A protein surface built from prolines, glycines and a few arginines poses an awkward chemical problem. Proline rings offer only small nonpolar patches, glycines offer little but backbone, and arginines combine a greasy stem with a charged tip. The site on our target, a DUF1364 domain-containing protein, presented all three to an 81-residue minibinder.

Target sequence: MSAPKMTKARKLAKGQPCMIRIPGICNGNPETTVLAHYRLAGYSGTGMKPPDEMGAWACSACHDVVDGRVRPKYSWISGGDGSLLSSDRFSSGAIKLMHAEGVMRTQQAIREMGR

Starting binder: EPIKAKYDKKTKKLTVTDKDGEVVLVIQLDNATVEQDGDTVTVKSKYKNFETIAVYDGKKVTITHTAKDGDVREIILEKAQ

This is the structural model for those sequences.
Amino acid sequence: MSAPKMTKARKLAKGQPCMIRIPGICNGNPETTVLAHYRLAGYSGTGMKPPDEMGAWACSACHDVVDGRVRPKYSWISGGDGSLLSSDRFSSGAIKLMHAEGVMRTQQAIREMGR
Amino acid sequence: EPIKAKYDKKTKKLTVTDKDGEVVLVIQLDNATVEQDGDTVTVKSKYKNFETIAVYDGKKVTITHTAKDGDVREIILEKAQ
């Protein structure tokens, strides 16, 4: 569905600031920024892959977390030892919220660039 | 035994260990500087469009992530219930 748009939007992401901004995880390196697609129920089932409009500019560290490849290190340590983290602050819902807010910030920034 | 903070520039990994030898924070930060004053450890990192400040006060860690556009995100890491 969004393959041509995905290619252009993916190229645009490099050099852009991270919009997910997980505290203590985000490395803020714009050289690593990619488009991290948000999986919303109903959208994924419709098109196999989420469209580029559901994408957030994400640095490499935030990208690994929102894609589920890496648990946040202090979130994982706190979750693993249970001593330092409220689980509600790093639940999967909290990560999804930061990703979704990242999409909103990214799409607004793209609109401002292209008018 | 004092609170210890170790920053490895190669891996960009900061580890904070409490008085009992327990690791209470592991975090990756670019160009981190560490200051310790008694039981308080303050870690600052500035890189590109962002600043991260992590403060361990002996009981909890507060991490503040501030973007140049004014967005501020904060997380407080405390003992689990």
């Amino acid at each position: 569905m969004s393959a041509p748009k995905m290619t252009k939007a993916r190229k645009l992401a490099k050099g852009q600031p991270c919009m997910i901004r997980i505290p203590g995880i985000c490395n803020g390196n714009p050289e690593t920024t990619v488009l991290a697609h948000y999986r919303l129920a109903g959208y994924s089932g419709t098109g196999m892959k989420p469209p580029d409009e559901m994408g957030a500019w994400a640095c490499s560290a935030c990208h690994d977390v929102v894609d589920g490849r890496v648990r946040p290190k202090y979130s994982w340590i706190s979750g693993g030892d249970g001593s330092l983290l409220s689980s509600d602050r790093f639940s999967s819902g909290a990560i999804k919220l930061m990703h979704a807010e990242g999409v909103m910030r990214t799409q607004q920034a793209i609109r401002e660039m292209g008018r | 035994e004092p609170i210890k903070a170790k920053y490895d520039k190669k891996t960009k990994k900061l580890t904070v260990t409490d008085k009992d030898g327990e690791v209470v924070l592991v975090i990756q930060l670019d160009n981190a500087t560490v200051e310790q004053d008694g039981d308080t450890v303050t870690v600052k990192s500035k890189y590109k469009n962002f600043e991260t400040i992590a403060v361990y006060d002996g009981k909890k860690v507060t991490i503040t992530h501030t973007a140049k556009d004014g967005d501020v995100r904060e997380i407080i890491l405390e003992k689990a219930q």

Every structure, gain, loss and tie described here was computed rather than measured.

At the start, the binder gathered F50, H65, A67, D69, D71 and R73 around target R21, while its tail paired backbone to backbone with target S83 and L85. Each round made one or more replacements in the template, meaning the best design so far. Residues below are the binder's unless marked as the target's.

In round 1, the binder bearing Y47S, K48A and K79V was predicted to engage the target about as tightly as the template did. Y47 had rested against target G28 and N29; serine kept G28 and hydrogen-bonded to its backbone. A48 still reached target P30, and position 79 stayed peripheral as the binder shifted. The new hydrogen bond may have offset the lost ring. The template was retained.

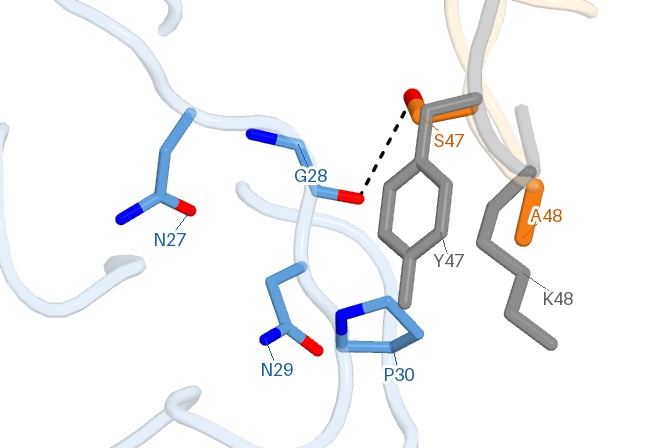
Y47S and K48A beside target N27, G28, N29 and P30, with old side chains in gray, new ones in orange and target residues in blue. In every panel, a dashed line is a polar contact in that particular model; only those that persist from model to model count as bonds in the text.

In round 2's Q28Y and K79F variant, the binder's modelled hold on the target was weaker. Neither ring found much to do: Y28 only grazed target G24, and F79 gave up lysine's faint contact with target S83 to L85. Elsewhere, R73 lost its hydrogen bond to the backbone of target I20, which may have contributed.

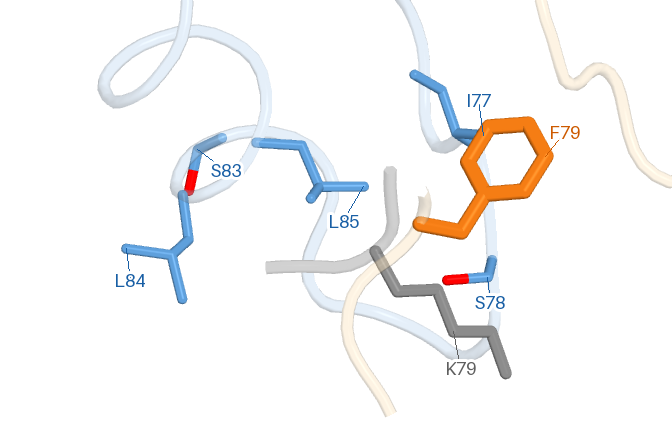
K79F with target I77, S78, S83, L84 and L85.

Round 3's F50M was worth a look, because it sharply impaired predicted binding. From strand 6, the phenylalanine had pressed against target C18, R21 and G28. With methionine, the binder could not be placed reliably. In this template, the broad, rigid ring apparently supplied support that a flexible chain could not.

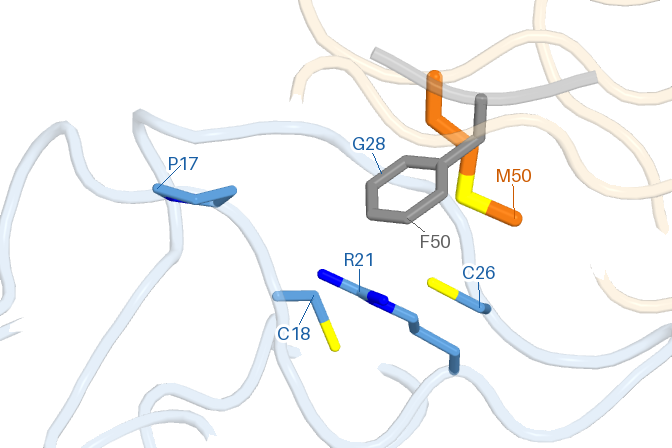
F50M with target P17, C18, R21, C26 and G28.

Round 4 gave reason to expect that F50I, I63V and K79R would make binding much weaker. No dependable bound arrangement emerged. The replacements removed the same ring and shortened I63, which had met target P23, G24 and Y74. Lost nonpolar packing was a plausible cause, though the three effects could not be separated.

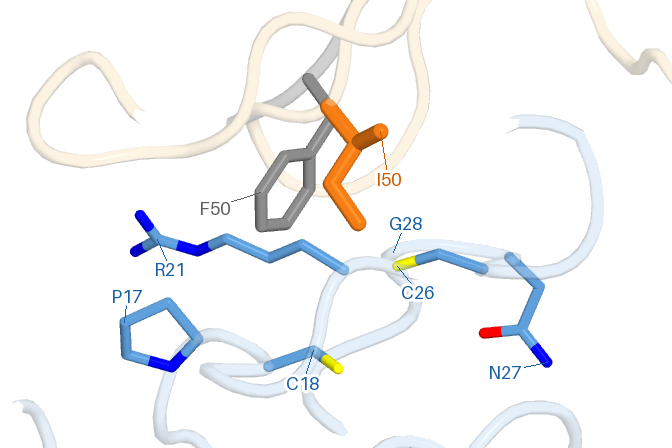
F50I, overlaid on the template's pose, near target P17, C18, R21 and G28.

With L77P and E78K engineered into the binder in round 5, the target was expected to find it a far looser partner. L77 had leaned on target Y74, and E78 had paired with the backbone of target L85; now the binder's position was uncertain. Proline lacks a backbone NH and fits poorly in strands, so it may have disrupted the pairing next door, although the charge reversal could also have mattered.

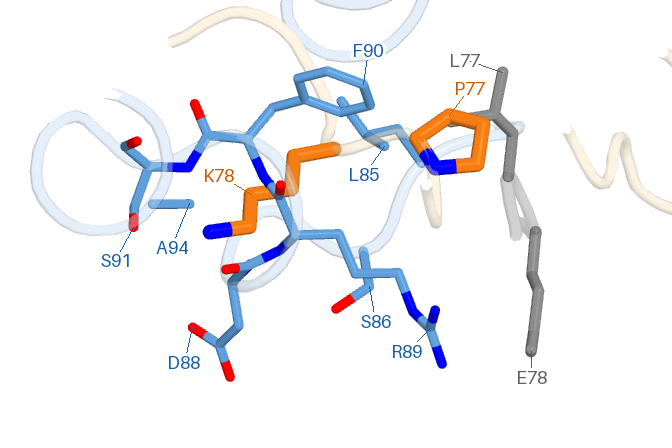
L77P and E78K, overlaid on the template's pose, near target L85, S86, R89 and F90.

In round 6, the binder bearing N49F, E74T and I75L was predicted to engage the target more tightly than the template did. The loop residue N49 had only brushed target P17, whereas phenylalanine lay against target Q16, P17 and P30. Aromatic faces suit proline rings, making this an attractive explanation, but it was not the only change.

L75 kept isoleucine's contacts with target P23, Y74 and F90 and added target R89, which also gained a hydrogen bond with the binder's I76 backbone. T74 stayed marginal, and some packing by Y47, K48 and I63 fell away. All three replacements entered the template.

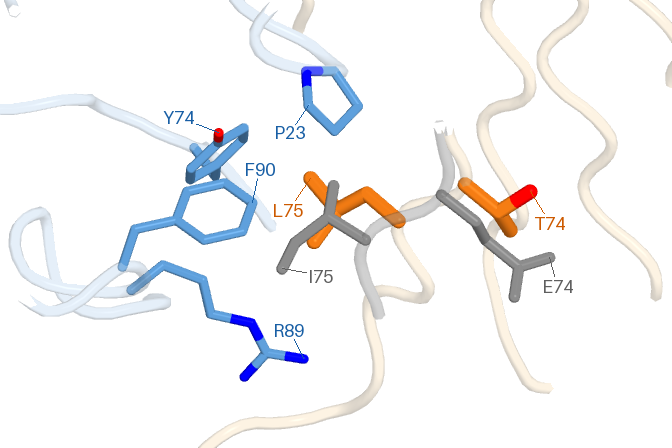
I75L and E74T with target P23, Y74, R89 and F90.

In round 7's F50M and K60M variant, the computed hold on the target was stronger. M50 kept target R21 and G28 but released target P17 and C18, while M60, like lysine, merely skimmed target W76. The binder shifted: Y47 reached target N29 and P30, and H65 hydrogen-bonded to the backbone of target G24, though H65 and L75 each shed some packing.

F50M had been costly in round 3. Perhaps F49, now covering target P17, made a ring at position 50 dispensable, although a contribution from K60M could not be excluded. Both replacements were carried forward.

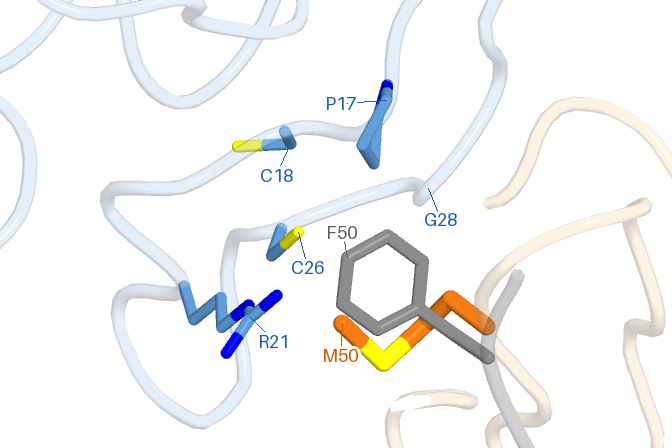
F50M among target P17, C18, R21, C26 and G28.

Round 8's V23F and H65Y deserved a look, because together they impaired modelled binding. F23 made only glancing contact with target I77 and G82. Y65 preserved histidine's packing with target P23 and C26 and its hydrogen bond to target G24, even adding packing there. The contacts did not explain the decline.

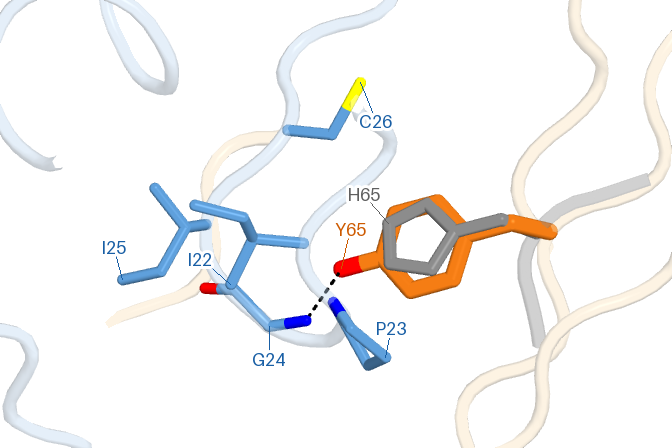
H65Y beside target I22 through C26.

In round 9, there was reason to expect that D69Q would make binding much weaker. The loop aspartate had formed a salt bridge with target R21, whereas neutral glutamine found no lasting partner. As the binder moved, D71 lost its packing against that arginine and R73 lost a hydrogen bond to its backbone. New packing elsewhere apparently could not make up for loosening this polar cluster.

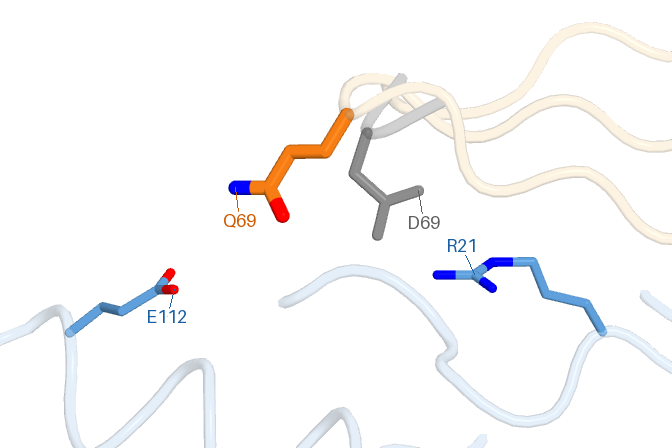
D69Q with target R21 and E112.

With F49N, T66K and L75I built in for round 10, the target was predicted to find the binder a far looser partner. No convincing complex formed in the model. Two replacements reversed parts of round 6, removing the ring against target Q16, P17 and P30 and the leucine against target P23 and Y74. T66 had made no stable contact, so the reversions were the likelier cause.

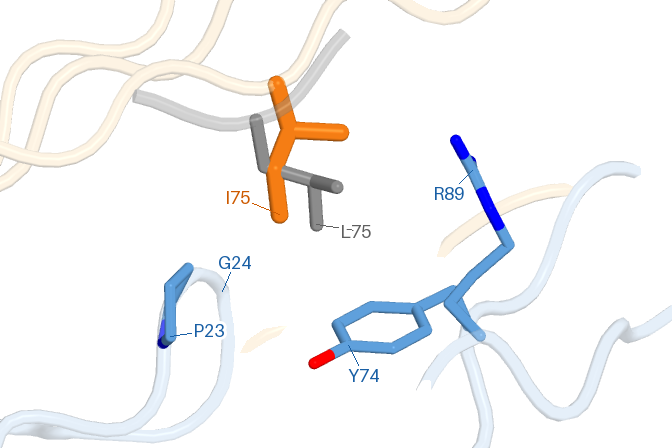
L75I, overlaid on the template's pose, near target P23, G24, Y74 and R89.

In round 11, the binder bearing K79S was predicted to engage the target more tightly than the template did. Lysine had lain against target W76; serine only brushed target S83 and L85. Yet the binder resettled, with L25 reaching target G24 and E78 regaining its backbone hydrogen bond with target L85. The smaller side chain probably helped indirectly, by letting the two strands pair. K79S joined the template.

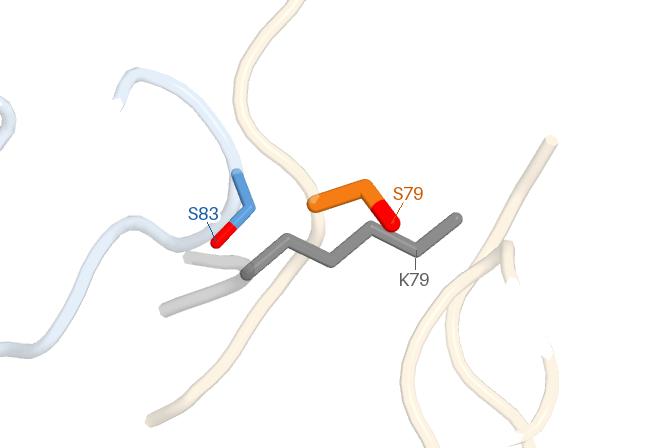
K79S near target S83, with the earlier binder overlaid on the new pose.

In round 12's D69V variant, the predicted hold on the target was far weaker. Valine could not supply the salt bridge to target R21, and the binder had no well-defined placement. With both a polar and a nonpolar substitute faring badly, the negative charge looked like the important feature.

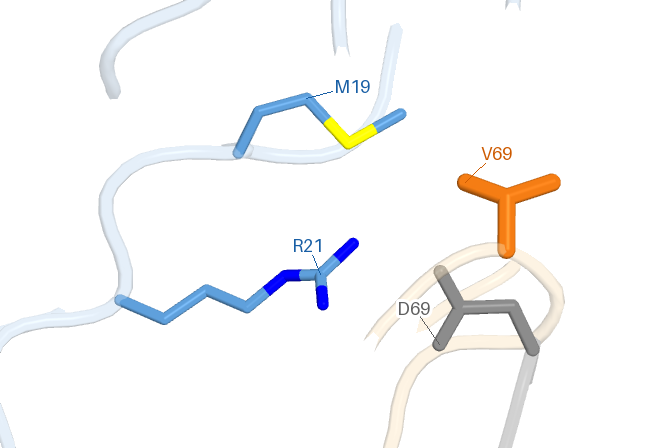
D69V with target M19 and R21.

Round 13's F49M merited a look, because it greatly impaired computed binding. Methionine still met target P17 and P30 and added a backbone hydrogen bond with target G28, but lost target Q16. Farther away, I27 left target N27, and E78 unpaired from target L85. This lone replacement suggested that position 49 needed a flat ring, beyond mere hydrophobicity.

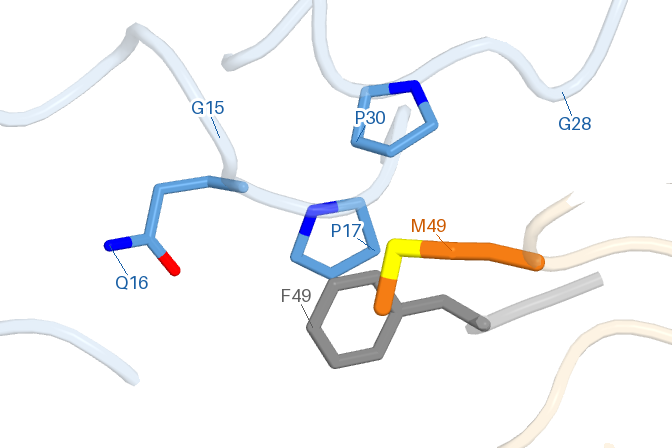
F49M with target G15, Q16, P17, G28 and P30.

Round 14 gave grounds to expect that I27H and F49N would make binding weaker. I27 had sat against target G24 and N27; histidine met target G24 and I25 and hydrogen-bonded to the backbone of target G24 and C26. N49 retained only target P17. The missing ring probably cost more than the new hydrogen bonds returned, though I27H was never tested alone.

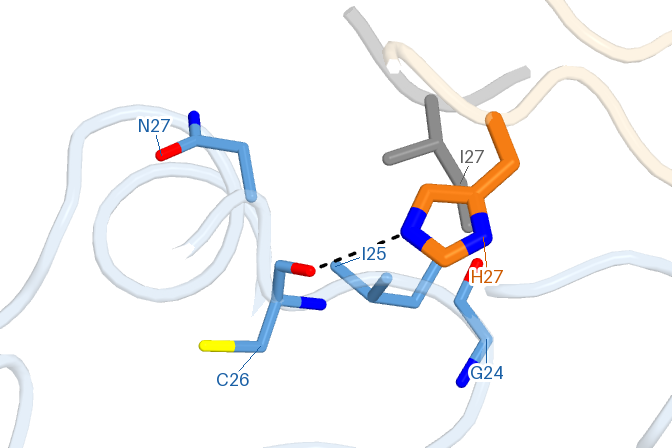
I27H beside target G24 through N27.

With L25A, D30P and R73M introduced in round 15, the target was expected to find the binder a much looser partner. Its bound position could not be established. Methionine lacked the donors with which R73 had hydrogen-bonded to the backbone of target I20 and R21. Alanine trimmed a leucine that had covered target G24 and Y74, and proline constrained a loop near target N29. Any of these could have contributed.

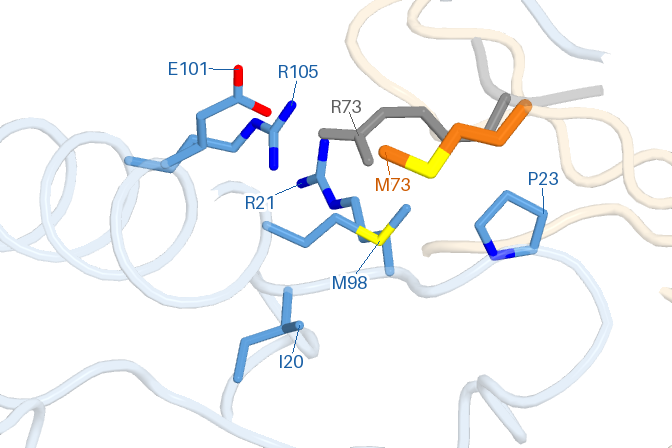
R73M with target I20, R21, P23, M98, E101 and R105.

In round 16, the binder bearing F49T, M50I and L75I was predicted to engage the target far less tightly than the template did. No trustworthy arrangement was found. The replaced residues had covered target P17 and P30, R21 and G28, and P23 and Y74, respectively. Each newcomer branched right next to the backbone, which may have denied it the reach or shape those patches required.

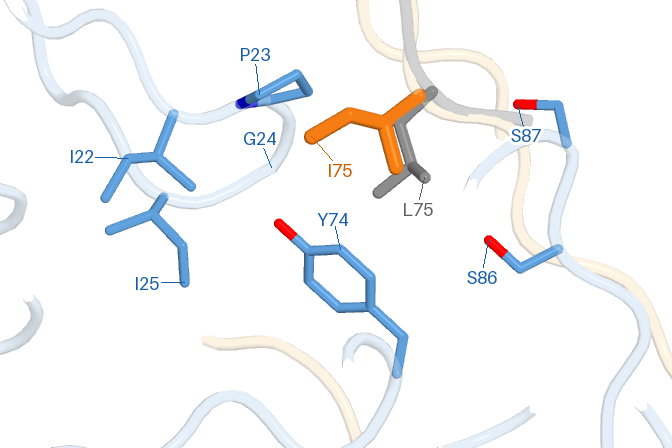
L75I, overlaid on the template's pose, near target P23, G24, Y74 and S87.

In round 17's I27A, Y47G and A67T variant, the modelled hold on the target was much weaker. A27 scarcely reached target G24, and G47 abandoned tyrosine's contacts with target G28, N29 and P30. T67 still touched target R21, but the binder shifted, separating M50 from that arginine and breaking E78's pairing with target L85. Stripping two large side chains seemed the likeliest cause.

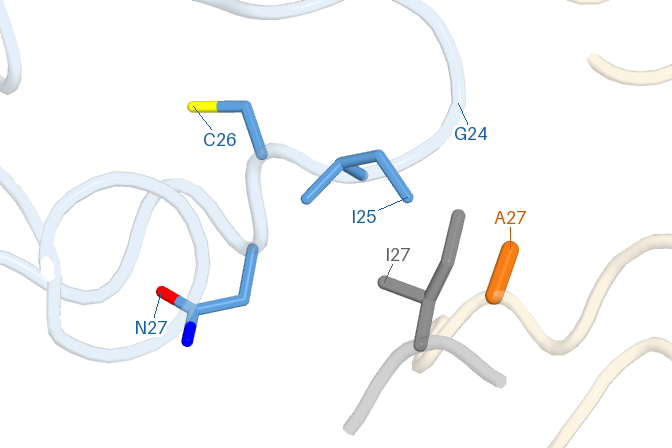
I27A beside target G24 through N27.

The best design overall was the template from round 11, carrying N49F, F50M, K60M, E74T, I75L and K79S. Its predicted binding was far better than the starting binder's, and its interface was modelled with confidence.

Final binder: EPIKAKYDKKTKKLTVTDKDGEVVLVIQLDNATVEQDGDTVTVKSKYKFMETIAVYDGKMVTITHTAKDGDVRTLILESAQ

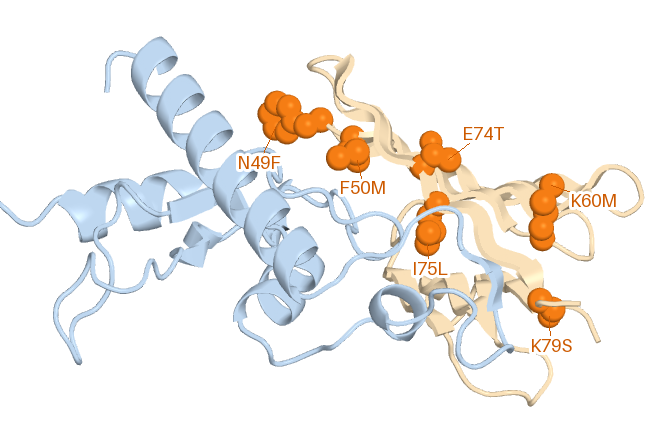
The final complex, with the target in pale blue, the binder in pale orange and side chains that differ from the start as orange spheres.

For this target, the predictions favored a polar cluster around target R21. D69 and D71 formed salt bridges to it, D71 also reached target R105, and R73 hydrogen-bonded to the backbone of target I20 and R21. The evidence was clearest for the acid at position 69, where both neutral replacements were costly on their own.

They also favored well-fitted packing over the target's prolines and glycines. That meant an aromatic ring at position 49 against target P17 and P30, with L25, I27, Y47, H65 and L75 covering the neighboring surface. Position 50 depended on context: methionine did well only in designs that also carried F49, among other changes. At the tail, a small serine at position 79 suited an arrangement in which I76, E78 and A80 paired with the backbone of target S87, L85 and S83.

The changes to avoid, by these predictions, were neutralizing D69 and removing the ring at position 49. More tentatively, since they came in combinations, so were putting proline in the pairing strand, shrinking several packing residues at once, and using isoleucine at position 50.